Substitutions in an antibody Fv against an Enterobacter fimbrial protein

A glutamate in one loop of this Enterobacter fimbrial protein stood out at the binding site. The starting antibody Fv met it with a hydrogen-bonding histidine, an aliphatic side chain and, oddly, an aspartate of the same charge. Every structure and every change in binding described here came from a computational model assessing predicted interfaces, and none was measured.

The target sequence: MLTVTFSGTADSQNPELFAIEAVTDSASGLAMGIYDSNGQRIAPGETSSGVMLKPGQTSVELDFFARYVTVMDSVRVGNANVVVTFMVNYS

The starting Fv: VH: EVQLVQSGAEVKKPGASVKVSCKASGFTTTPPIWHWVRQRPGQGLEWIGWIFHPEGRSMFDPKFQGKARITVDASISTAYLELSRLRSDDTAVYYCSRRDLHYWGQGTLVTVSS VL: AVVMTQTPLSLPVTLGQPASISCKSSQSLLDTFGDNSLNWFQQRPGQSPKRLIYLGSNRASGVPDRFSGSGSGTDFTLKISRVEAEDLGVYYCWQNFKGPWTFGQGTKLEIK

Numbering is sequential along each chain and follows no antibody scheme. Binder residues are marked VH or VL, and unmarked residues belong to the target.

That glutamate was E16. VH H35 hydrogen-bonded to it, VH I33 lay against it, and VH D100 bonded to it through the backbone while pairing with R41. Beside it, P15 rested on VH W50 and VH F52, and further along VH R98 and VH R99 formed salt bridges with E46. VL mainly covered the stretch from R67 to D73. Each mutant was made from the incumbent, the best design up to that point, and compared with it.

The first mutant was VH P54R, at a CDR-H2 proline that made no consistent contact with the target. Predicted binding was much weaker, and the starting design remained the incumbent. The complex could not be modelled with confidence, so there were no new contacts to interpret. Proline restricts the backbone, and its loss may have loosened the loop carrying VH F52 and VH R57.

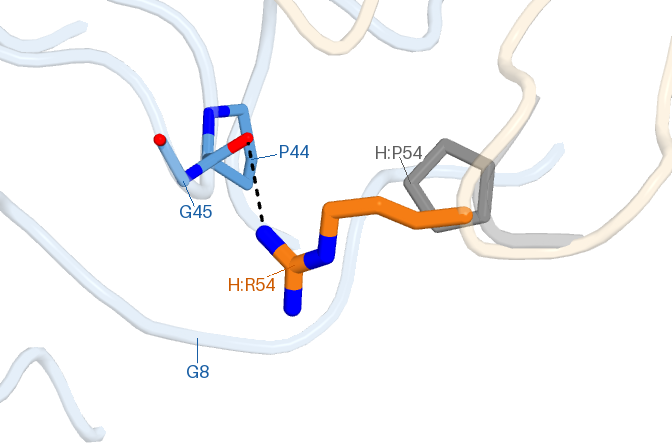
VH P54R, with the old side chain in gray, the new one in orange, and target residues G8, P44 and G45 in blue. Throughout, dashed lines are the polar contacts of just the one model drawn; the text goes by what most predictions agree on, which may be fewer bonds.

VH H102Q replaced a CDR-H3 histidine that lay against Q40 and hydrogen-bonded to it. This left predicted binding about the same, and the histidine stayed. The glutamine still touched Q40 but made no hydrogen bond, which suggested that the bond had contributed little.

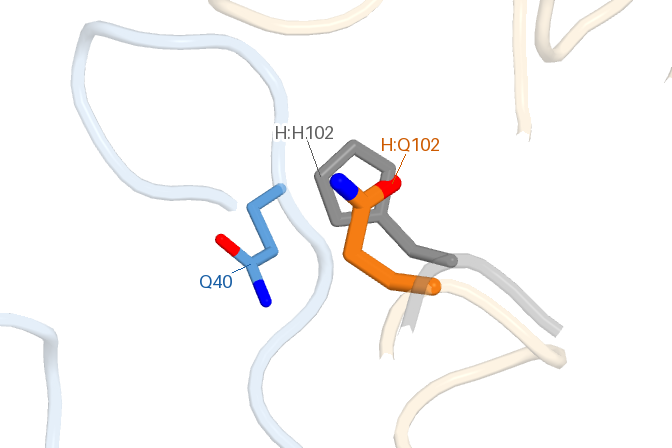
VH H102Q beside target Q40.

In CDR-L3, VL K98I removed a lysine that formed a salt bridge with D73. Predicted binding hardly moved, and the substitution was not kept. The isoleucine settled against M72 instead. A charge pair had apparently been traded for a hydrophobic contact of similar worth, which is plausible given the cost of stripping water from charged groups.

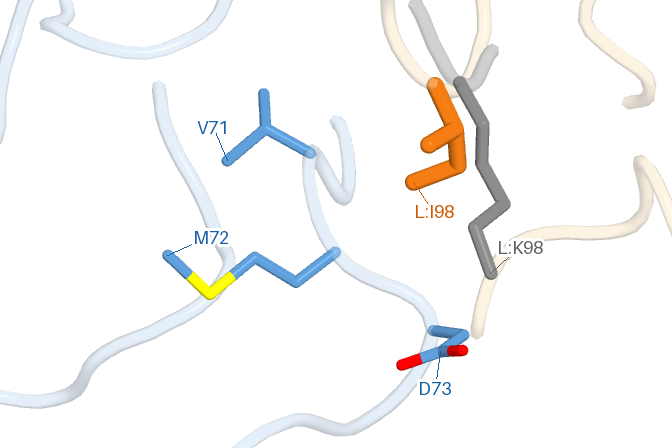
VL K98I with target V71, M72 and D73.

VH I33V took one carbon off the CDR-H1 side chain that touched P15, E16 and A43. Predicted binding became much stronger, and this mutant became the incumbent. The valine held on to P15 and E16 and let go of A43. Elsewhere, VH D100 now packed against E16, while VL F33 lost touch with L30. The isoleucine had probably been a little too large, so that trimming it let the neighbouring loops close more comfortably around E16.

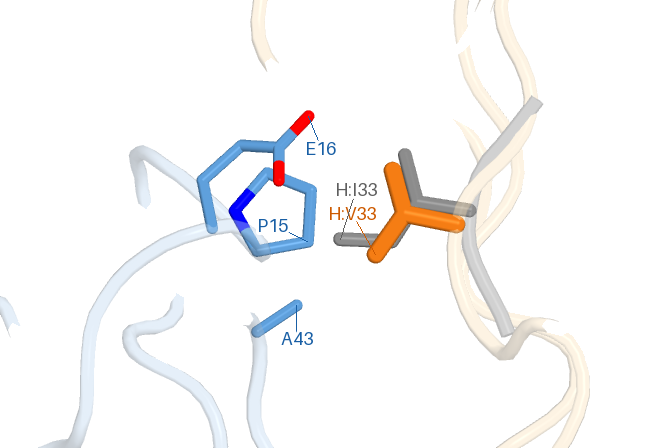
VH I33V with target P15, E16 and A43.

With the valine in place, VL D35Y exchanged a CDR-L1 aspartate that was salt-bridged to R67. There was no appreciable change in predicted binding, so the aspartate was retained. The tyrosine lay against R67, and the loop adjusted: VL T32 went from packing against T70 to hydrogen-bonding with it, and VL F33 came away from V69 and T70. These gains and losses seemed to cancel.

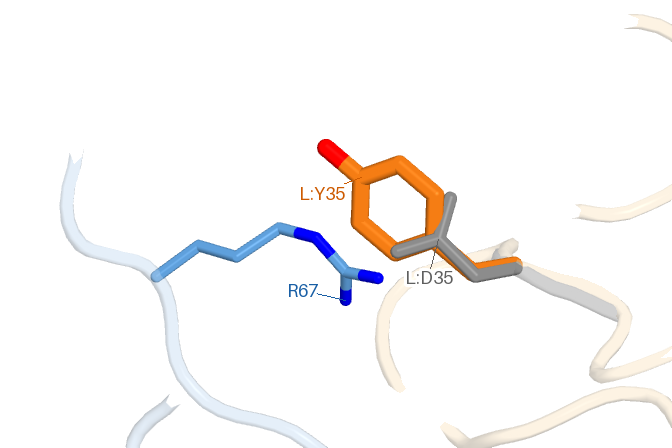
VL D35Y beside target R67.

VL Y54F removed the hydroxyl from a framework tyrosine resting on G39. Predicted binding was essentially unchanged, and the incumbent stood. The phenylalanine rested on G39 too, while VL F33 picked up L30 and lost T70. The ring seemed sufficient here, as might be expected against a glycine, which leaves the backbone open to a flat partner.

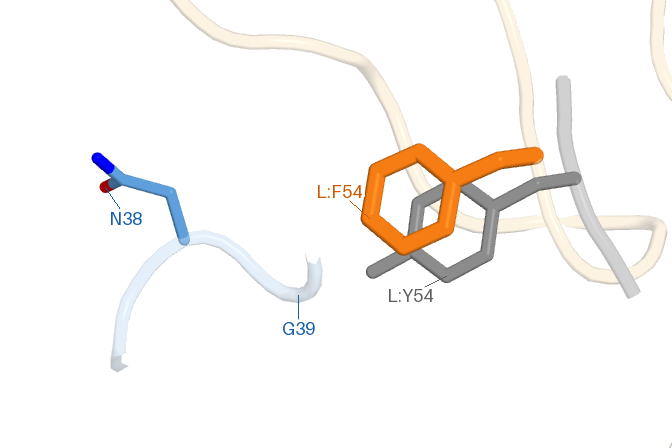
VL Y54F with target N38 and G39.

VH V33H put an imidazole where the valine touched P15 and E16. The result was far weaker predicted binding, and the valine stayed. No reliable arrangement of the complex emerged. Although histidine can hydrogen-bond to glutamate, a site that preferred valine to isoleucine probably had no room for a rigid, polar ring.

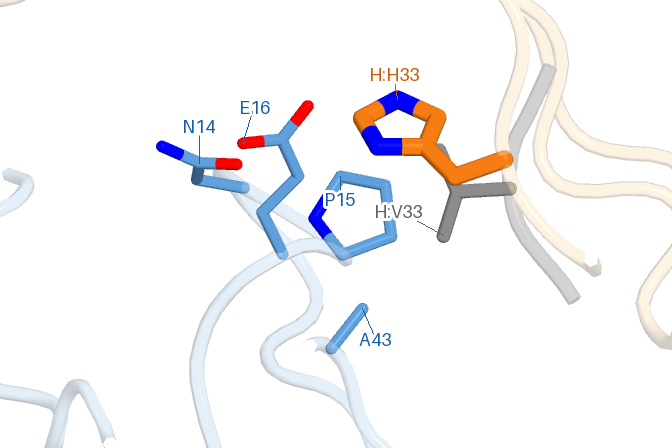
VH V33H among target N14, P15, E16 and A43.

In CDR-L1, VL T32E replaced a threonine that packed against T70. Predicted binding stayed level, and the mutant was set aside. The glutamate made a backbone hydrogen bond to T70 and reached V75, while VL F33 lost its contact with T70. The position evidently had space for a longer side chain, but the new charge found no partner.

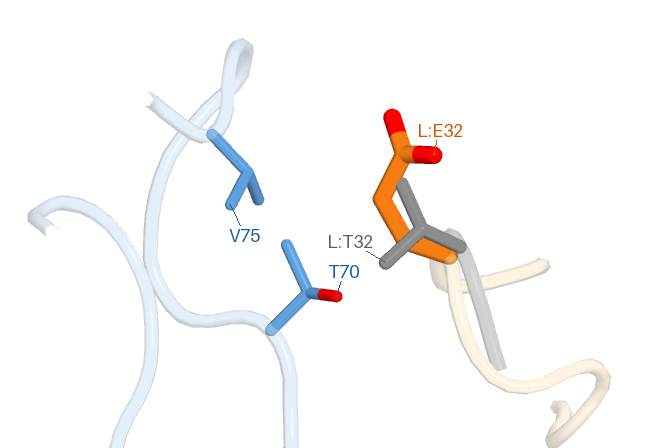
VL T32E with target T70 and V75.

VH T29H changed a CDR-H1 threonine that, in the incumbent, hydrogen-bonded to T47. Predicted binding was neither clearly stronger nor clearly weaker, and the threonine remained. The histidine also bonded to T47, so one polar side chain seemed simply to stand in for the other.

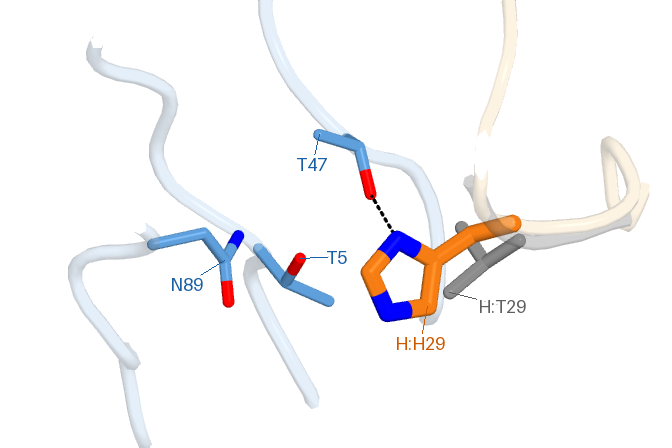
VH T29H with target T5, T47 and N89.

VH D100W replaced the CDR-H3 aspartate that formed a salt bridge with R41 and, despite their like charges, packed against E16 and bonded to it through the backbone. Predicted binding came out much weaker, and the substitution was rejected. The mutant could not be placed on the target with any certainty. Whatever relief came from removing a negative charge near E16 was presumably outweighed by losing the R41 pairing, by forcing an indole into a tight space, or by both.

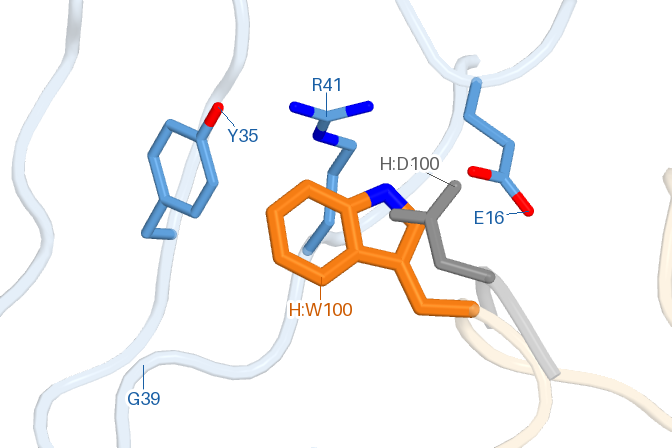
VH D100W among target E16, Y35, G39 and R41.

VL F33Y added a hydroxyl to the CDR-L1 phenylalanine lying across Y68, V69 and T70. This made predicted binding weaker, so the phenylalanine was kept. The tyrosine touched L30 and Y68 and no longer reached V69 or T70. That shift alone was a poor explanation, since the phenylalanine had also changed partners between designs without a predicted penalty. The hydroxyl may have been costly to bury against a largely nonpolar patch.

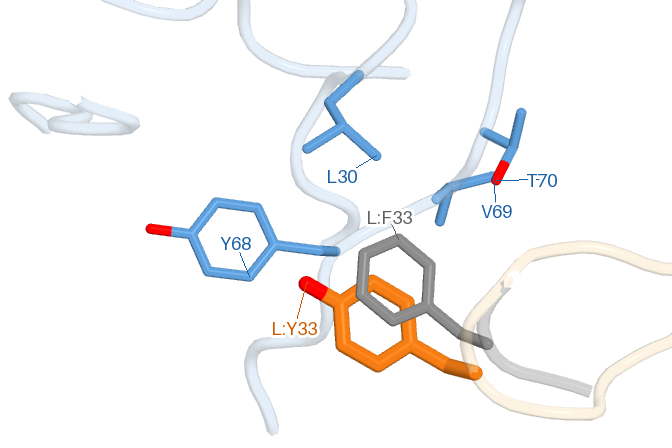
VL F33Y with target L30, Y68, V69 and T70.

VH V33W introduced a tryptophan in place of the valine against P15 and E16. Binding was predicted to be far weaker, and the incumbent was unchanged. There was no trustworthy model of the contacts, but the series pointed to a size limit: valine fared best, isoleucine considerably less well, and neither ring gave a well-defined complex.

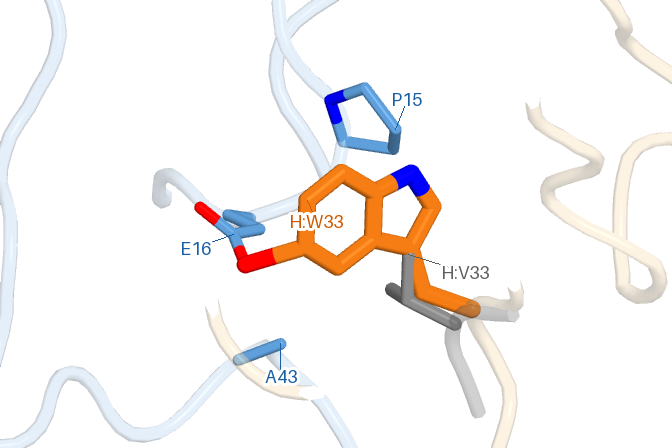
VH V33W with target P15, E16 and A43.

VL K98L replaced the CDR-L3 lysine, which was still paired with D73. Predicted binding was stronger, and the leucine joined VH I33V in a new incumbent. It gave up the salt bridge and packed against M72. Isoleucine had reached the same methionine without a gain, so hydrophobicity alone was unlikely to be the reason. Leucine branches further from the backbone and may have fitted M72 better, although the isoleucine had been tried before VH I33V and the comparison was not exact.

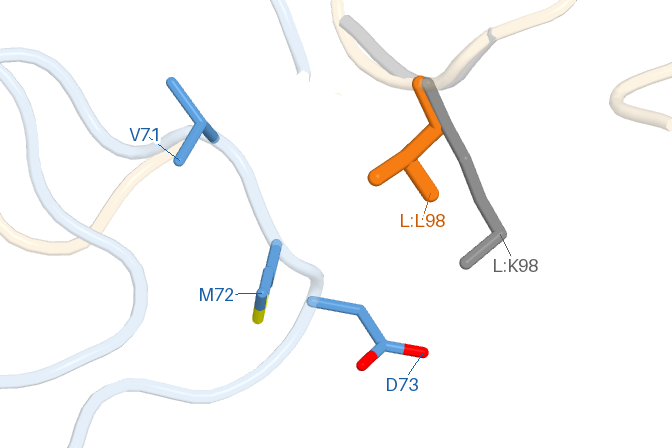
VL K98L with target V71, M72 and D73.

VH P54R was then made on this incumbent, where the proline still had no lasting contact with the target. Predicted binding was weaker, and the proline stayed. This time the complex could be modelled, with the arginine lying against G45 and forming no salt bridge. That contact did not account for the loss, but both results at this position fitted the idea that the proline helped shape CDR-H2.

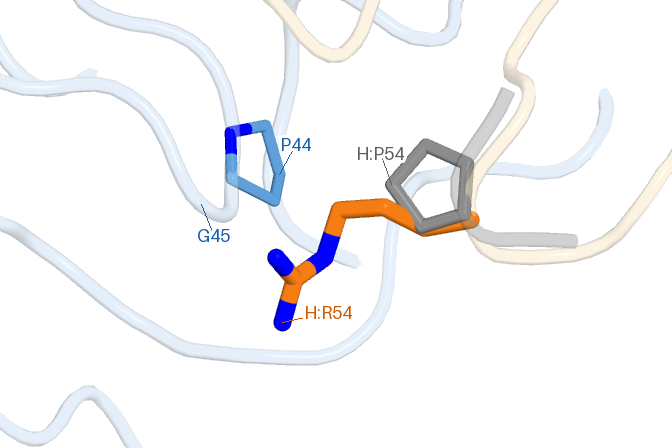
VH P54R with target P44 and G45.

VL G99H gave a side chain to a CDR-L3 glycine that had no regular partner on the target. It made little difference to predicted binding and was not carried forward. The histidine packed against Q13 and hydrogen-bonded to its backbone. Those contacts may only have repaid the cost of desolvating the ring or of giving up glycine's backbone freedom.

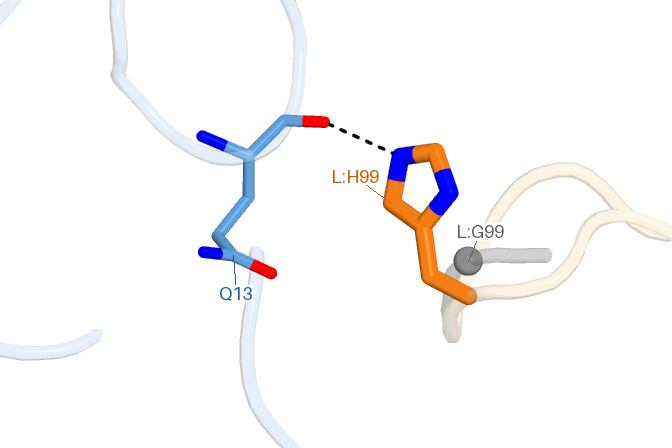
VL G99H beside target Q13.

In CDR-H2, VH M59T shortened a methionine that only grazed S12 and Q13. Weaker predicted binding followed, and the methionine was retained. The threonine made no persistent contact with the target, although elsewhere VH R99 gained a hydrogen bond to Q40 and VH Y103 came to lie against Q40. The contacts did not readily explain the result. Perhaps the methionine supported neighbouring binder side chains in a way that a short, branched residue could not.

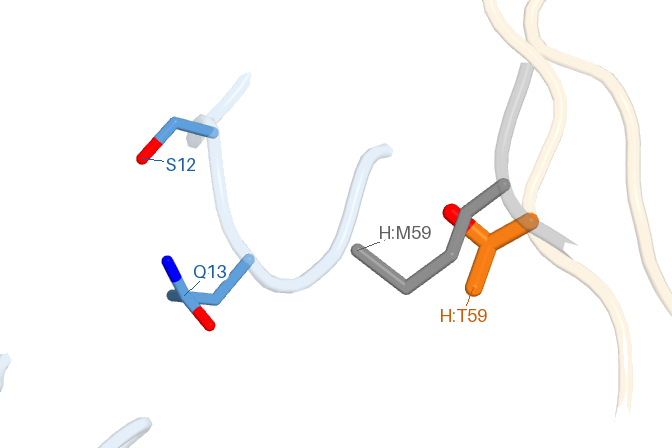
VH M59T with target S12 and Q13.

VH H102Q came up again, now with the histidine touching Q40 without a hydrogen bond. Predicted binding was much as before, and the incumbent held. The glutamine kept the contact with Q40, so the two residues looked interchangeable in both backgrounds.

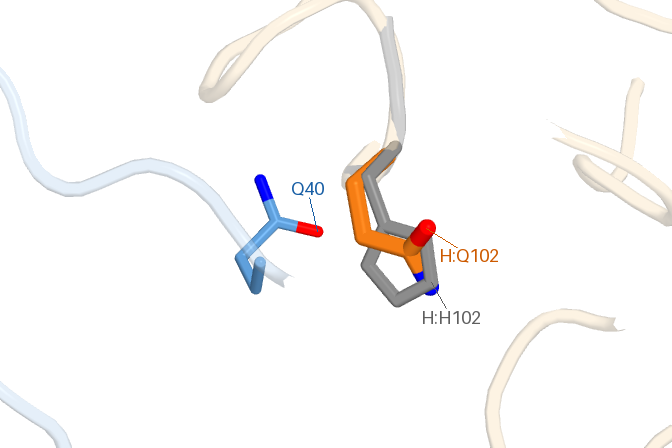
VH H102Q next to target Q40.

VL Y54F was also repeated, at a tyrosine that now hydrogen-bonded to the backbone of N38 as well as resting on G39. No real change appeared in predicted binding, and the tyrosine remained. The phenylalanine preserved the G39 contact and lost the hydrogen bond, again suggesting that the hydroxyl added little.

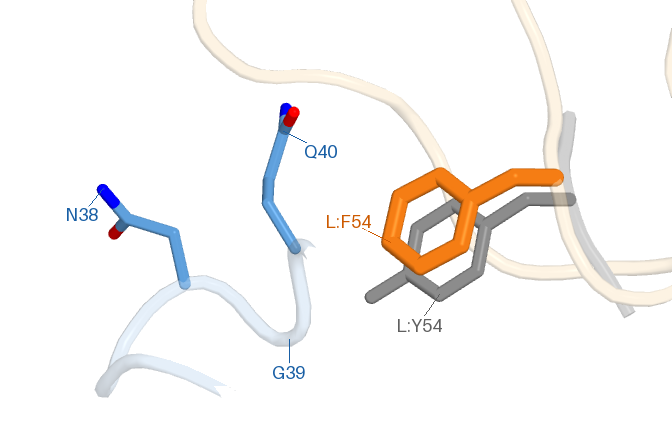
VL Y54F with target N38, G39 and Q40.

The best design overall was VH I33V + VL K98L. Its predicted binding was much stronger than that of the starting Fv, and its interface was modelled with moderate confidence.

The final sequence: VH: EVQLVQSGAEVKKPGASVKVSCKASGFTTTPPVWHWVRQRPGQGLEWIGWIFHPEGRSMFDPKFQGKARITVDASISTAYLELSRLRSDDTAVYYCSRRDLHYWGQGTLVTVSS VL: AVVMTQTPLSLPVTLGQPASISCKSSQSLLDTFGDNSLNWFQQRPGQSPKRLIYLGSNRASGVPDRFSGSGSGTDFTLKISRVEAEDLGVYYCWQNFLGPWTFGQGTKLEIK

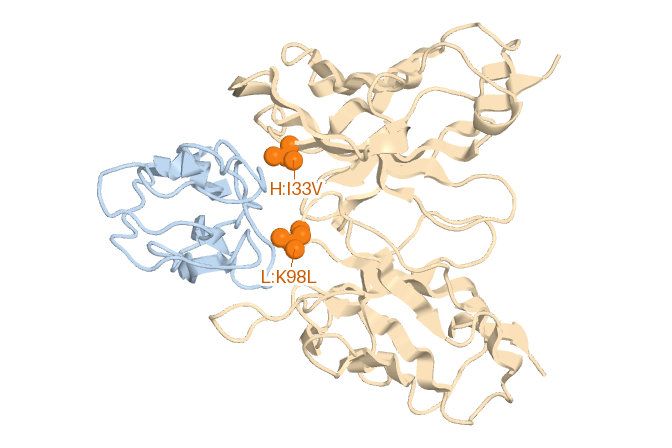
The whole final complex, with the target in pale blue, the binder in pale orange, and the side chains of VH I33V + VL K98L as orange spheres.

Taken together, the predictions favored a close but uncrowded fit around target P15 and E16. That meant a small aliphatic side chain at VH 33, with valine the best of those tried, and aspartate over tryptophan at VH 100, where it paired with R41. The modelled interface also included VH H35 bonding to E16, the aromatic VH W50 and VH F52 on P15, VH R57 on the backbone of D11 and S12, and VH R98 and VH R99 paired with E46. None of these was substituted, so their individual importance was untested.

On the VL side, the predictions favored nonpolar residues of a particular shape: leucine at VL 98 against M72, and phenylalanine at VL 33 against L30 and Y68. VH 29, VH 102, VL 32, VL 35, VL 54 and VL 99 tolerated the substitutions tried but gained nothing, even where a hydrogen bond was added. The predictions argued against rings at VH 33, tryptophan at VH 100 and a hydroxyl on VL F33. They also favored keeping VH P54 and VH M59, whose replacement weakened predicted binding even though they made little or no contact with the target.